Student: The target is enoyl-CoA hydratase from Pseudomonadota.

Target sequence: MSNLRDAVGLCLRYGRPDSQYQTEFEPATGAVWTYFNQKGVACYSPGLLKAMCAHDERLIANGGRIEIEGEMREVNYYVTASRTPGVFNLGGDLSLFMLLIKSRERDALAHYAKLCIDVQYPRSQSFFSPMLTSIALVQGDALGGGFECALASDLIVAEESAQLGFPEILFNLFPGMGAYSLLSRRIGMRAAEDLILSGKILQACKLHEMGIVDVLAPNGLGEATVREWIAANAKRRNGMQAAFRARRLVQPVTREELDGIVELWVDAAMRLGERELKMMSRLARAQARRMEHEHAASGAEPVQSELAPMTESLAAVM

Starting minibinder: MSSSSSSSSRRVKKLMKVVFEVYEEEVEDAFDDDSSEYAEEIVAFRLARFLTILPDILELLGI

Folding the sequences together gives this model.
């Protein structure tokens, strides 16, 4: 056992992370509801990726079932949503990217990217279960990797004002964890590339017109809309799940395709210079300030100076 | 690098230097905004948060 590892563990006195990926099973619908629940920036931290992988690997190993009170229950719907107000997921861990790129740690960055594909690929295959439909419930911003996660699902349900897009081109990168593969299969390569290279962030209603979002929900009614959709389609579940599998046979996404694009992404990221890294830092700070604003709007404040909200907001930046 | 047993310590040291450089740049940006009285708190919070995720970073490094 390394003394360095022991010392690092002791320095992390808050080192027990809260569950970043919370799950609840709904017996009436056979739905597992999963929620992103990051404490800081609502991004794909390595901890979140590992929690998602662990959950999904158990589901796959159990043949699309989960254990509830000692009994194995079939999962017919895997719904992914977020507990962060206004945000589904903001995408890659930009602060981590800056750190690894500046320190020239290509292999560590590639390892992170592999974790992303370990999450994305099984999701794009409905976790290899013929009895399961995956649903992304997008109630707020889904940017970069957040949008890619939604695109890996069988069905995208979004609240009308949710915003989705790929900002990566703005710091001279591209979305490398599924966007080209998944979006092009939904709307064709030309339209997918136009969206990716524009850096535009669009509302869910526009993306529904484009054929990307499958179901619109009124703002605040996303969970109700998903439950209504499940109920309305319960008698057709077998046929719909078979149709989604047929769709995947017609337009297959392979692990090899995803891995190959990730290697291009890693190489492109490692070529970013100081200008691009400063732009990435500004975006990361903007994301952190947004989380700060949302936490301050919801929190009761103890007896503190007017400066305490800023300090608490900075603590939430990670 | 050589296959010496100290190569992991060197990589961690390099990483920590980069962490401090990044936060130093952010502190300087804060001073440029005439909000310098909170710069030390900004650095402290960001360093503490970095230490919270350090085990994950070490795992990515293969250490």
């Amino acid at each position: 056992m390394s003394n360095l590892r022991d010392a690092v563990g002791l320095c992390l006195r808050y080192g027990r992370p809260d569950s970043q990926y919370q799950t609840e099973f709904e017996p009436a619908t056979g739905a597992v509801w999963t929620y992103f629940n990051q404490k800081g920036v609502a991004c794909y931290s390595p901890g979140l990726l590992k929690a998602m992988c662990a959950h999904d690997e158990r589901l796959i190993a159990n043949g699309g079932r989960i254990e509830i009170e000692g009994e194995m229950r079939e999962v017919n719907y895997y719904v992914t949503a977020s507990r962060t107000p206004g945000v589904f997921n903001l995408g890659g861990d930009l602060s981590l990217f800056m750190l690894l790129i500046k320190s020239r740690e290509r292999d560590a960055l590639a390892h992170y990217a592999k974790l992303c594909i370990d999450v994305q690929y099984p999701r794009s295959q409905s976790f290899f279960s013929p009895m399961l439909t995956s649903i992304a419930l997008v109630q707020g911003d889904a940017l970069g990797g957040g949008f890619e996660c939604a695109l890996a699902s069988d069905l995208i349900v979004a609240e009308e004002s949710a915003q989705l897009g790929f900002p990566e081109i703005l710091f001279n990168l591209f979305p490398g964890m599924g966007a080209y593969s998944l979006l092009s299969r939904r709307i064709g390569m030309r339209a997918a590339e136009d969206l990716i290279l524009s850096g535009k962030i669009l509302q869910a209603c526009k993306l529904h017109e484009m054929g990307i979002v499958d179901v619109l929900a009124p703002n605040g009614l996303g969970e109700a809309t998903v439950r209504e959709w499940i109920a309305a389609n319960a008698k057709r579940r077998n046929g719909m799940q078979a149709a989604f599998r047929a769709r995947r046979l017609v337009q297959p996404v392979t692990r090899e395709e995803l891995d190959g694009i990730v290697e291009l992404w890693v190489d492109a990221a490692m070529r970013l210079g100081e200008r691009e890294l400063k732009m990435m830092s500004r975006l990361a700070r903007a994301q952190a300030r947004r989380m700060e604003h949302e936490h301050a709007a919801s929190g009761a404040e103890p007896v503190q100076s007017e400066l305490a909200p800023m300090t608490e907001s900075l603590a939430a930046v990670m | 690098m050589s296959s010496s047993s100290s190569s992991s310590s060197r990589r961690v040291k390099k990483l920590m230097k980069v962490v401090f450089e990044v936060y130093e740049e952010e502190v300087e940006d804060a001073f440029d905004d005439d909000s310098s009285e909170y710069a030390e708190e900004i650095v402290a919070f960001r360093l503490a948060r970095f230490l919270t995720i350090l085990p994950d970073i070490l795992e990515l490094l293969g250490i």

All structures and binding effects here are computed predictions, with no experimental measurements behind them.

What is the predicted binding consequence of the binder mutation L60F?

Tutor: Decline. Binder L60, in helix 2, nestles against target L96, A108, H111 and Y112, and its backbone hydrogen-bonds to H111. With phenylalanine, the binder cannot be placed with confidence. The rigid ring may be too bulky for that site.

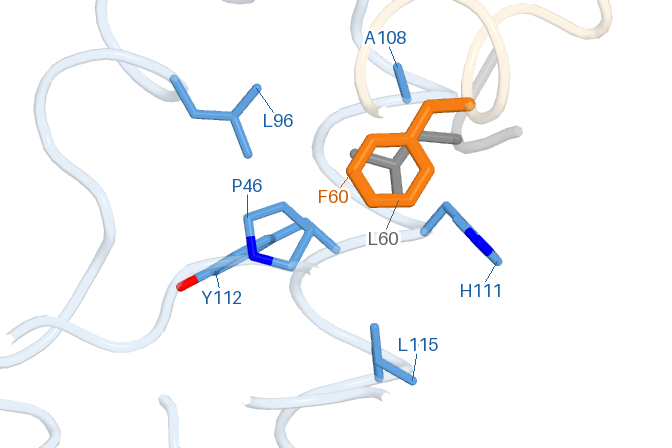
L60F, with the old side chain in gray, the new one in orange and target residues, including L96, A108, H111 and Y112, in blue. Only one of the repeated predictions is pictured each time, with dashes for its possible hydrogen bonds; the text counts only contacts that most of the models share.

Student: Is L60I harmful or helpful?

Tutor: Harmful, the prediction suggests. Again no reliable pose emerges. Isoleucine matches leucine in size but branches closer to the backbone, so this site probably selects for shape as well as hydrophobicity.

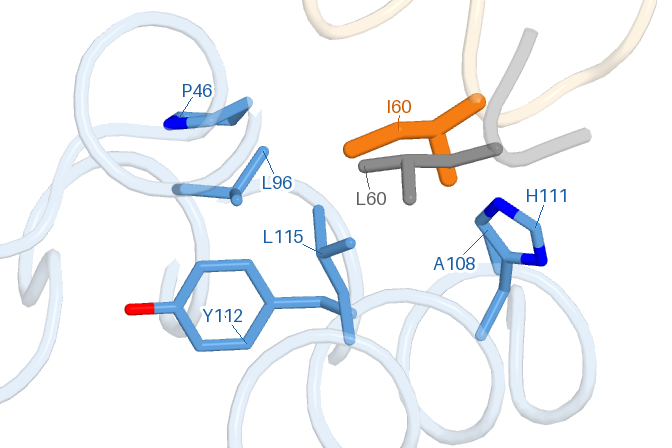
L60I beside target L96, A108, H111 and Y112.

Student: Is L54Y harmful or helpful to the modelled complex?

Tutor: Harmful. Binder L54, in helix 2, has no lasting target contact, yet tyrosine leaves the binding arrangement uncertain. The contacts do not explain why.

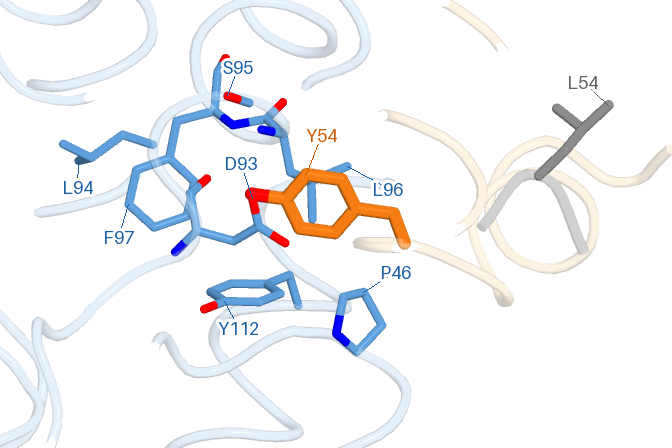
L54Y laid onto the earlier pose, near target D93, S95, L96 and F97.

Student: What verdict describes the computed effect of F45I on binding?

Tutor: None. Binder F45, in helix 2, has no steady partner. In a shifted pose, isoleucine meets target E292, which also forms a salt bridge with binder R46. These contacts bring no clear advantage, so the starting design remains the incumbent, the best so far.

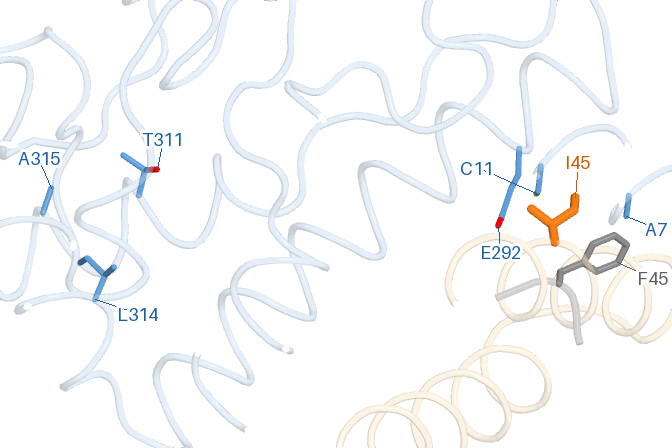
F45I with target A7, C11 and E292.

Student: Does R11F hurt or help?

Tutor: It appears to hurt predicted binding. Binder R11, in helix 1, forms a salt bridge with target E105. Phenylalanine cannot pair with a carboxylate, which may be why this mutant lacks a dependable pose.

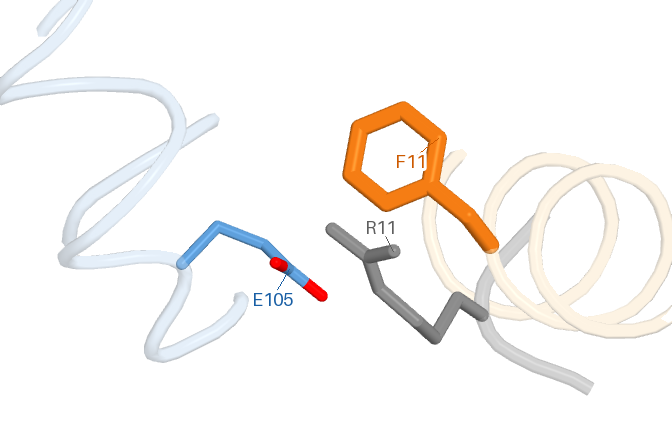
R11F beside target E105.

Student: Is L15M harmful or helpful to the complex?

Tutor: Neither; it is predicted to be roughly neutral. Binder L15, in helix 1, only grazes target L99 and S103, whereas the longer methionine rests against both. The pose shifts, and binder Y38 gains packing and a hydrogen bond with target R289. Even so, the incumbent stays.

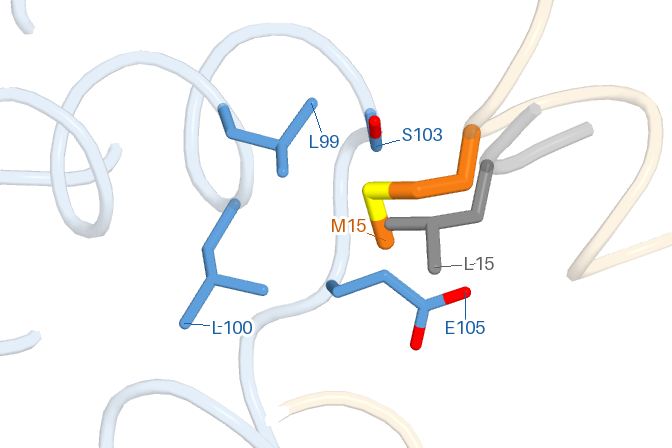
L15M near target L99, L100, S103 and E105.

Student: What is expected of binding with D56N?

Tutor: Decline. Binder D56, in helix 2, lies against target P46 and forms a salt bridge with target K50. Asparagine has a similar size but no charge, and confidence in the pose is lost, suggesting that the charge matters.

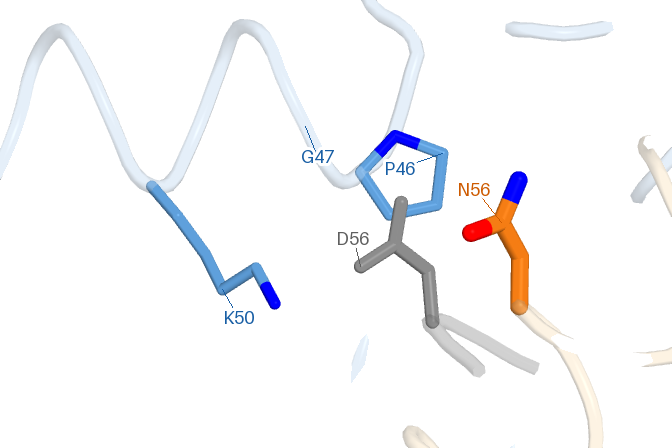
D56N laid onto the earlier pose, with target P46, G47 and K50.

Student: Is D56G harmful or helpful?

Tutor: Apparently harmful, going by the prediction. The complex again has no trustworthy arrangement. Glycine may loosen the helix, but the simplest explanation for both mutants is the missing carboxylate.

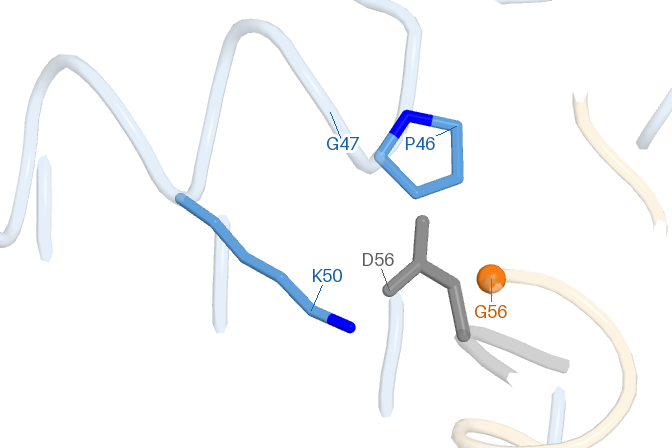
D56G beside target P46, G47 and K50.

Student: Does I42F harm or help the modelled complex?

Tutor: It helps. Binder I42, in helix 2, has no consistent target contact, while phenylalanine settles against target A288 as the pose shifts. Alanine's small side chain plausibly leaves room for a broad ring to lie on that helix. This mutant becomes the incumbent.

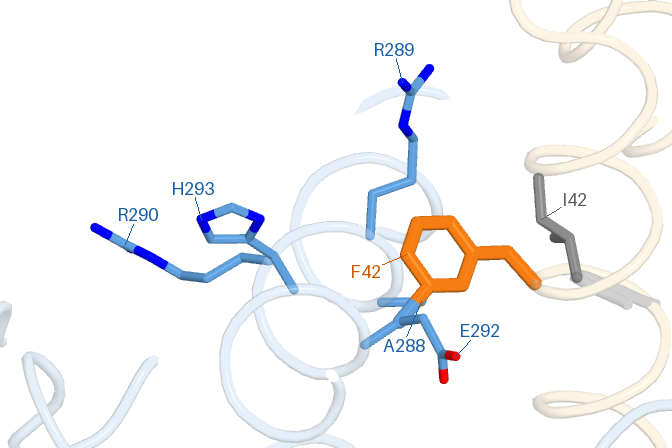
I42F, with the old binder laid onto the new pose, near target A288, R289 and E292.

Student: Sum up the predicted binding effect of adding F45W.

Tutor: None. Binder F45 still lacks a steady partner, whereas tryptophan reaches target G40, V41 and A288 in a shifted pose. As with isoleucine here, added contact brings no evident benefit, so F45 stays.

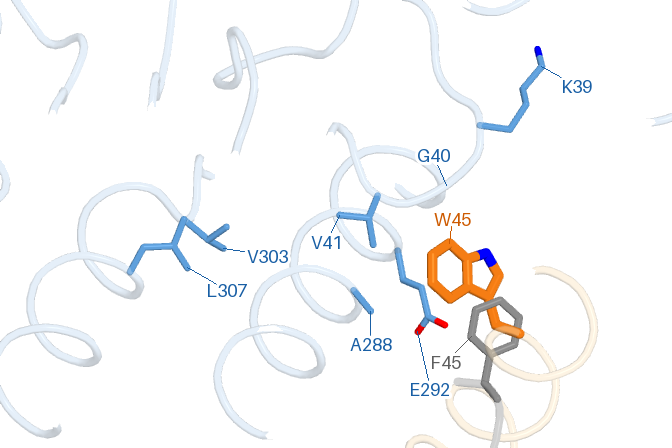
F45W with target G40, V41 and A288.

Student: Is F20M harmful or helpful?

Tutor: Neither, it seems from the prediction. At this helix 1 position, neither side chain keeps contact with the target. Elsewhere, binder D33 and D34 gain salt bridges to target R285 and R289 respectively, and binder F45 meets target C11, but the incumbent stands.

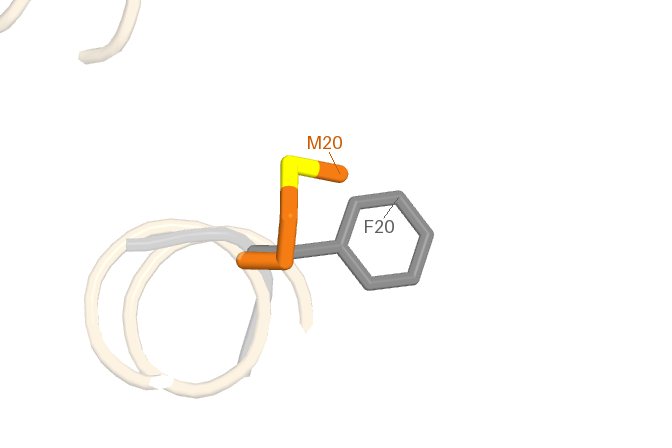
F20M, with the old binder laid onto the new pose and no target residue close enough to draw.

Student: Is F50Y harmful or helpful to the complex?

Tutor: Helpful, as computed. Both rings, in binder helix 2, lean on target L99. The pose shifts, bringing binder V22, F45 and I53 against target L99, M291 and S95 respectively. Binder L15 and V18 lose their packing with target L99 and S103, and binder E25 loses its salt bridge to target K102. The new hydroxyl shows no hydrogen bond to the target, so the benefit may come from the repositioning. The incumbent is now I42F/F50Y.

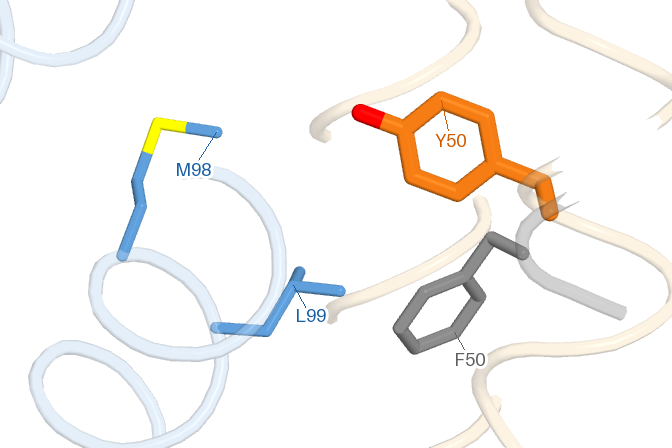
F50Y beside target M98 and L99.

Student: What change in binding is predicted for E59N?

Tutor: None. Binder E59, in helix 2, packs against target K50 and forms a salt bridge with it; asparagine merely brushes target K50 and H111. Binder L15 gains contact with target E105, while binder K14 leaves target S103. This salt bridge looks dispensable, but the mutation is not kept.

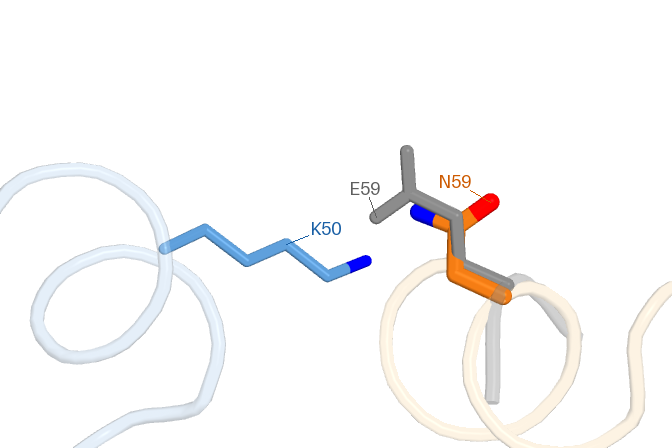
E59N, with the old binder laid onto the new pose, beside target K50.

Student: Does D34Y hurt or help?

Tutor: It appears to help predicted binding greatly. Binder D34, in the loop between the helices, forms a salt bridge with target R289. Tyrosine instead packs against both target R285 and R289 and hydrogen-bonds to R285. Arginine offers a flat head and a hydrocarbon stem as well as charge, which probably suits a polar aromatic ring. Binder V18 regains target S103, while binder I53 and I57 lose target L99 and L100 respectively. D34Y/I42F/F50Y becomes the incumbent.

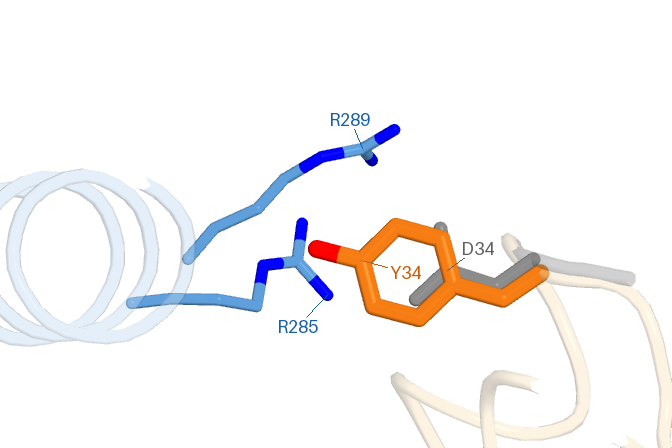
D34Y, with the old binder laid onto the new pose, beside target R285 and R289.

Student: Is R49H harmful or helpful to the modelled complex?

Tutor: Helpful. In the incumbent, binder R49 in helix 2 forms a salt bridge with target D93; histidine makes a hydrogen bond to it instead. Binder A48 also gains packing with target A7, and binder Y50 with target S95. The shorter side chain may let the helix sit more snugly. R49H joins the incumbent.

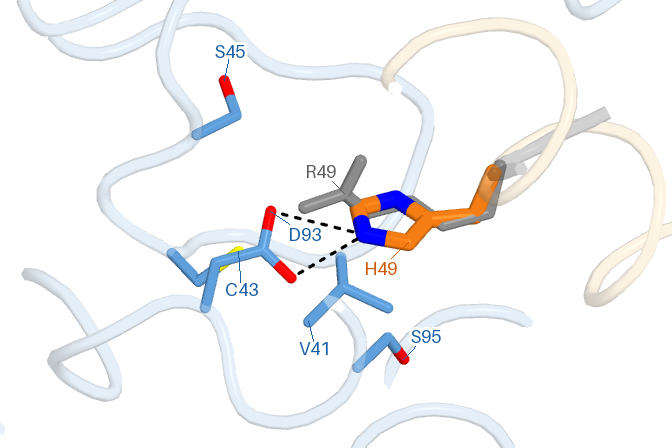
R49H with target V41, C43, D93 and S95.

Student: What is the prediction for binding with I57R?

Tutor: Decline, and a steep one. Binder I57, in helix 2, rests on target L96. Arginine instead touches target P46 and forms a salt bridge with target D93. Binder L60 also gains target P46, but binder H49 loses its hydrogen bond to D93, and binder F45 and Y50 lose target G40 and S95 respectively. Arginine seems to sacrifice hydrophobic packing while competing for the histidine's partner. I57 stays.

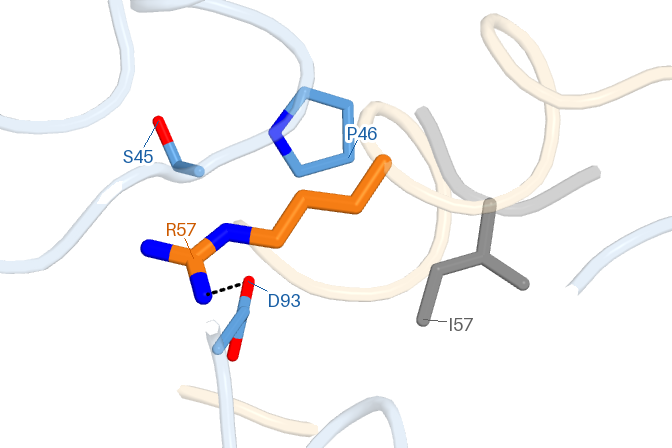
I57R, with the old binder laid onto the new pose, near target S45, P46 and D93.

Student: Is E59R harmful or helpful?

Tutor: Neither, apparently, in the prediction. The salt bridge to target K50 gives way to two positive charges close together, while binder T52 gains contact with target G15. Since both removing and reversing the charge are tolerated, binder position 59 probably contributes little. The incumbent is unchanged.

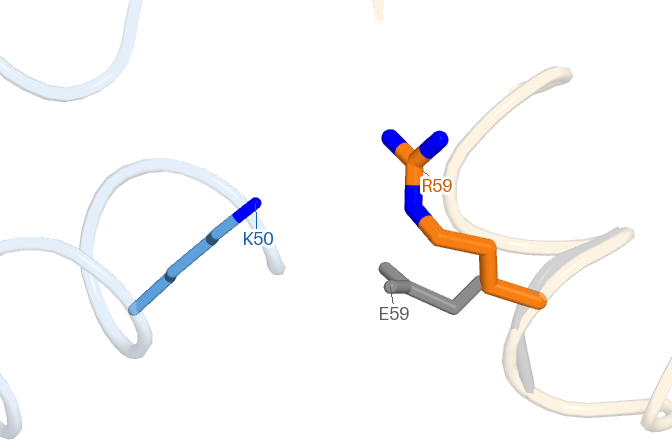
E59R beside target K50.

Student: Which design is best overall?

Tutor: D34Y/I42F/R49H/F50Y, which is predicted to bind far better than the starting design and has a confidently modelled interface.

Final sequence: MSSSSSSSSRRVKKLMKVVFEVYEEEVEDAFDDYSSEYAEEFVAFRLAHYLTILPDILELLGI

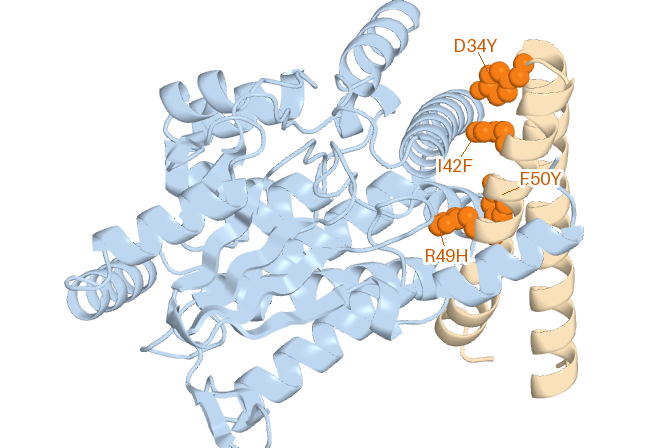
The whole final complex, with the target in pale blue, the binder in pale orange and the side chains changed by D34Y/I42F/R49H/F50Y as orange spheres.

Student: What does this target want from a binder?

Tutor: The predictions favor aromatic side chains at binder positions 34 and 42, against target R285, A288 and R289, with binder Y34 giving the largest step. They also favor a compact hydrogen-bonding histidine at binder position 49, facing target D93, and tyrosine at 50, against target S95 and L99.

Further along helix 2, they favor keeping binder I57 on target L96, and binder L60 against target A108, H111 and Y112. The charge pairs that appear to matter are binder R11 with target E105 and binder D56 with target K50. Binder positions 15, 20, 45 and 59 tolerate the mutations tried, without benefit.

In the binder, the predictions argue against removing the charge at 11 or 56, reshaping L60, or placing tyrosine at 54 or arginine at 57. An added contact or salt bridge alone does not ensure better predicted binding.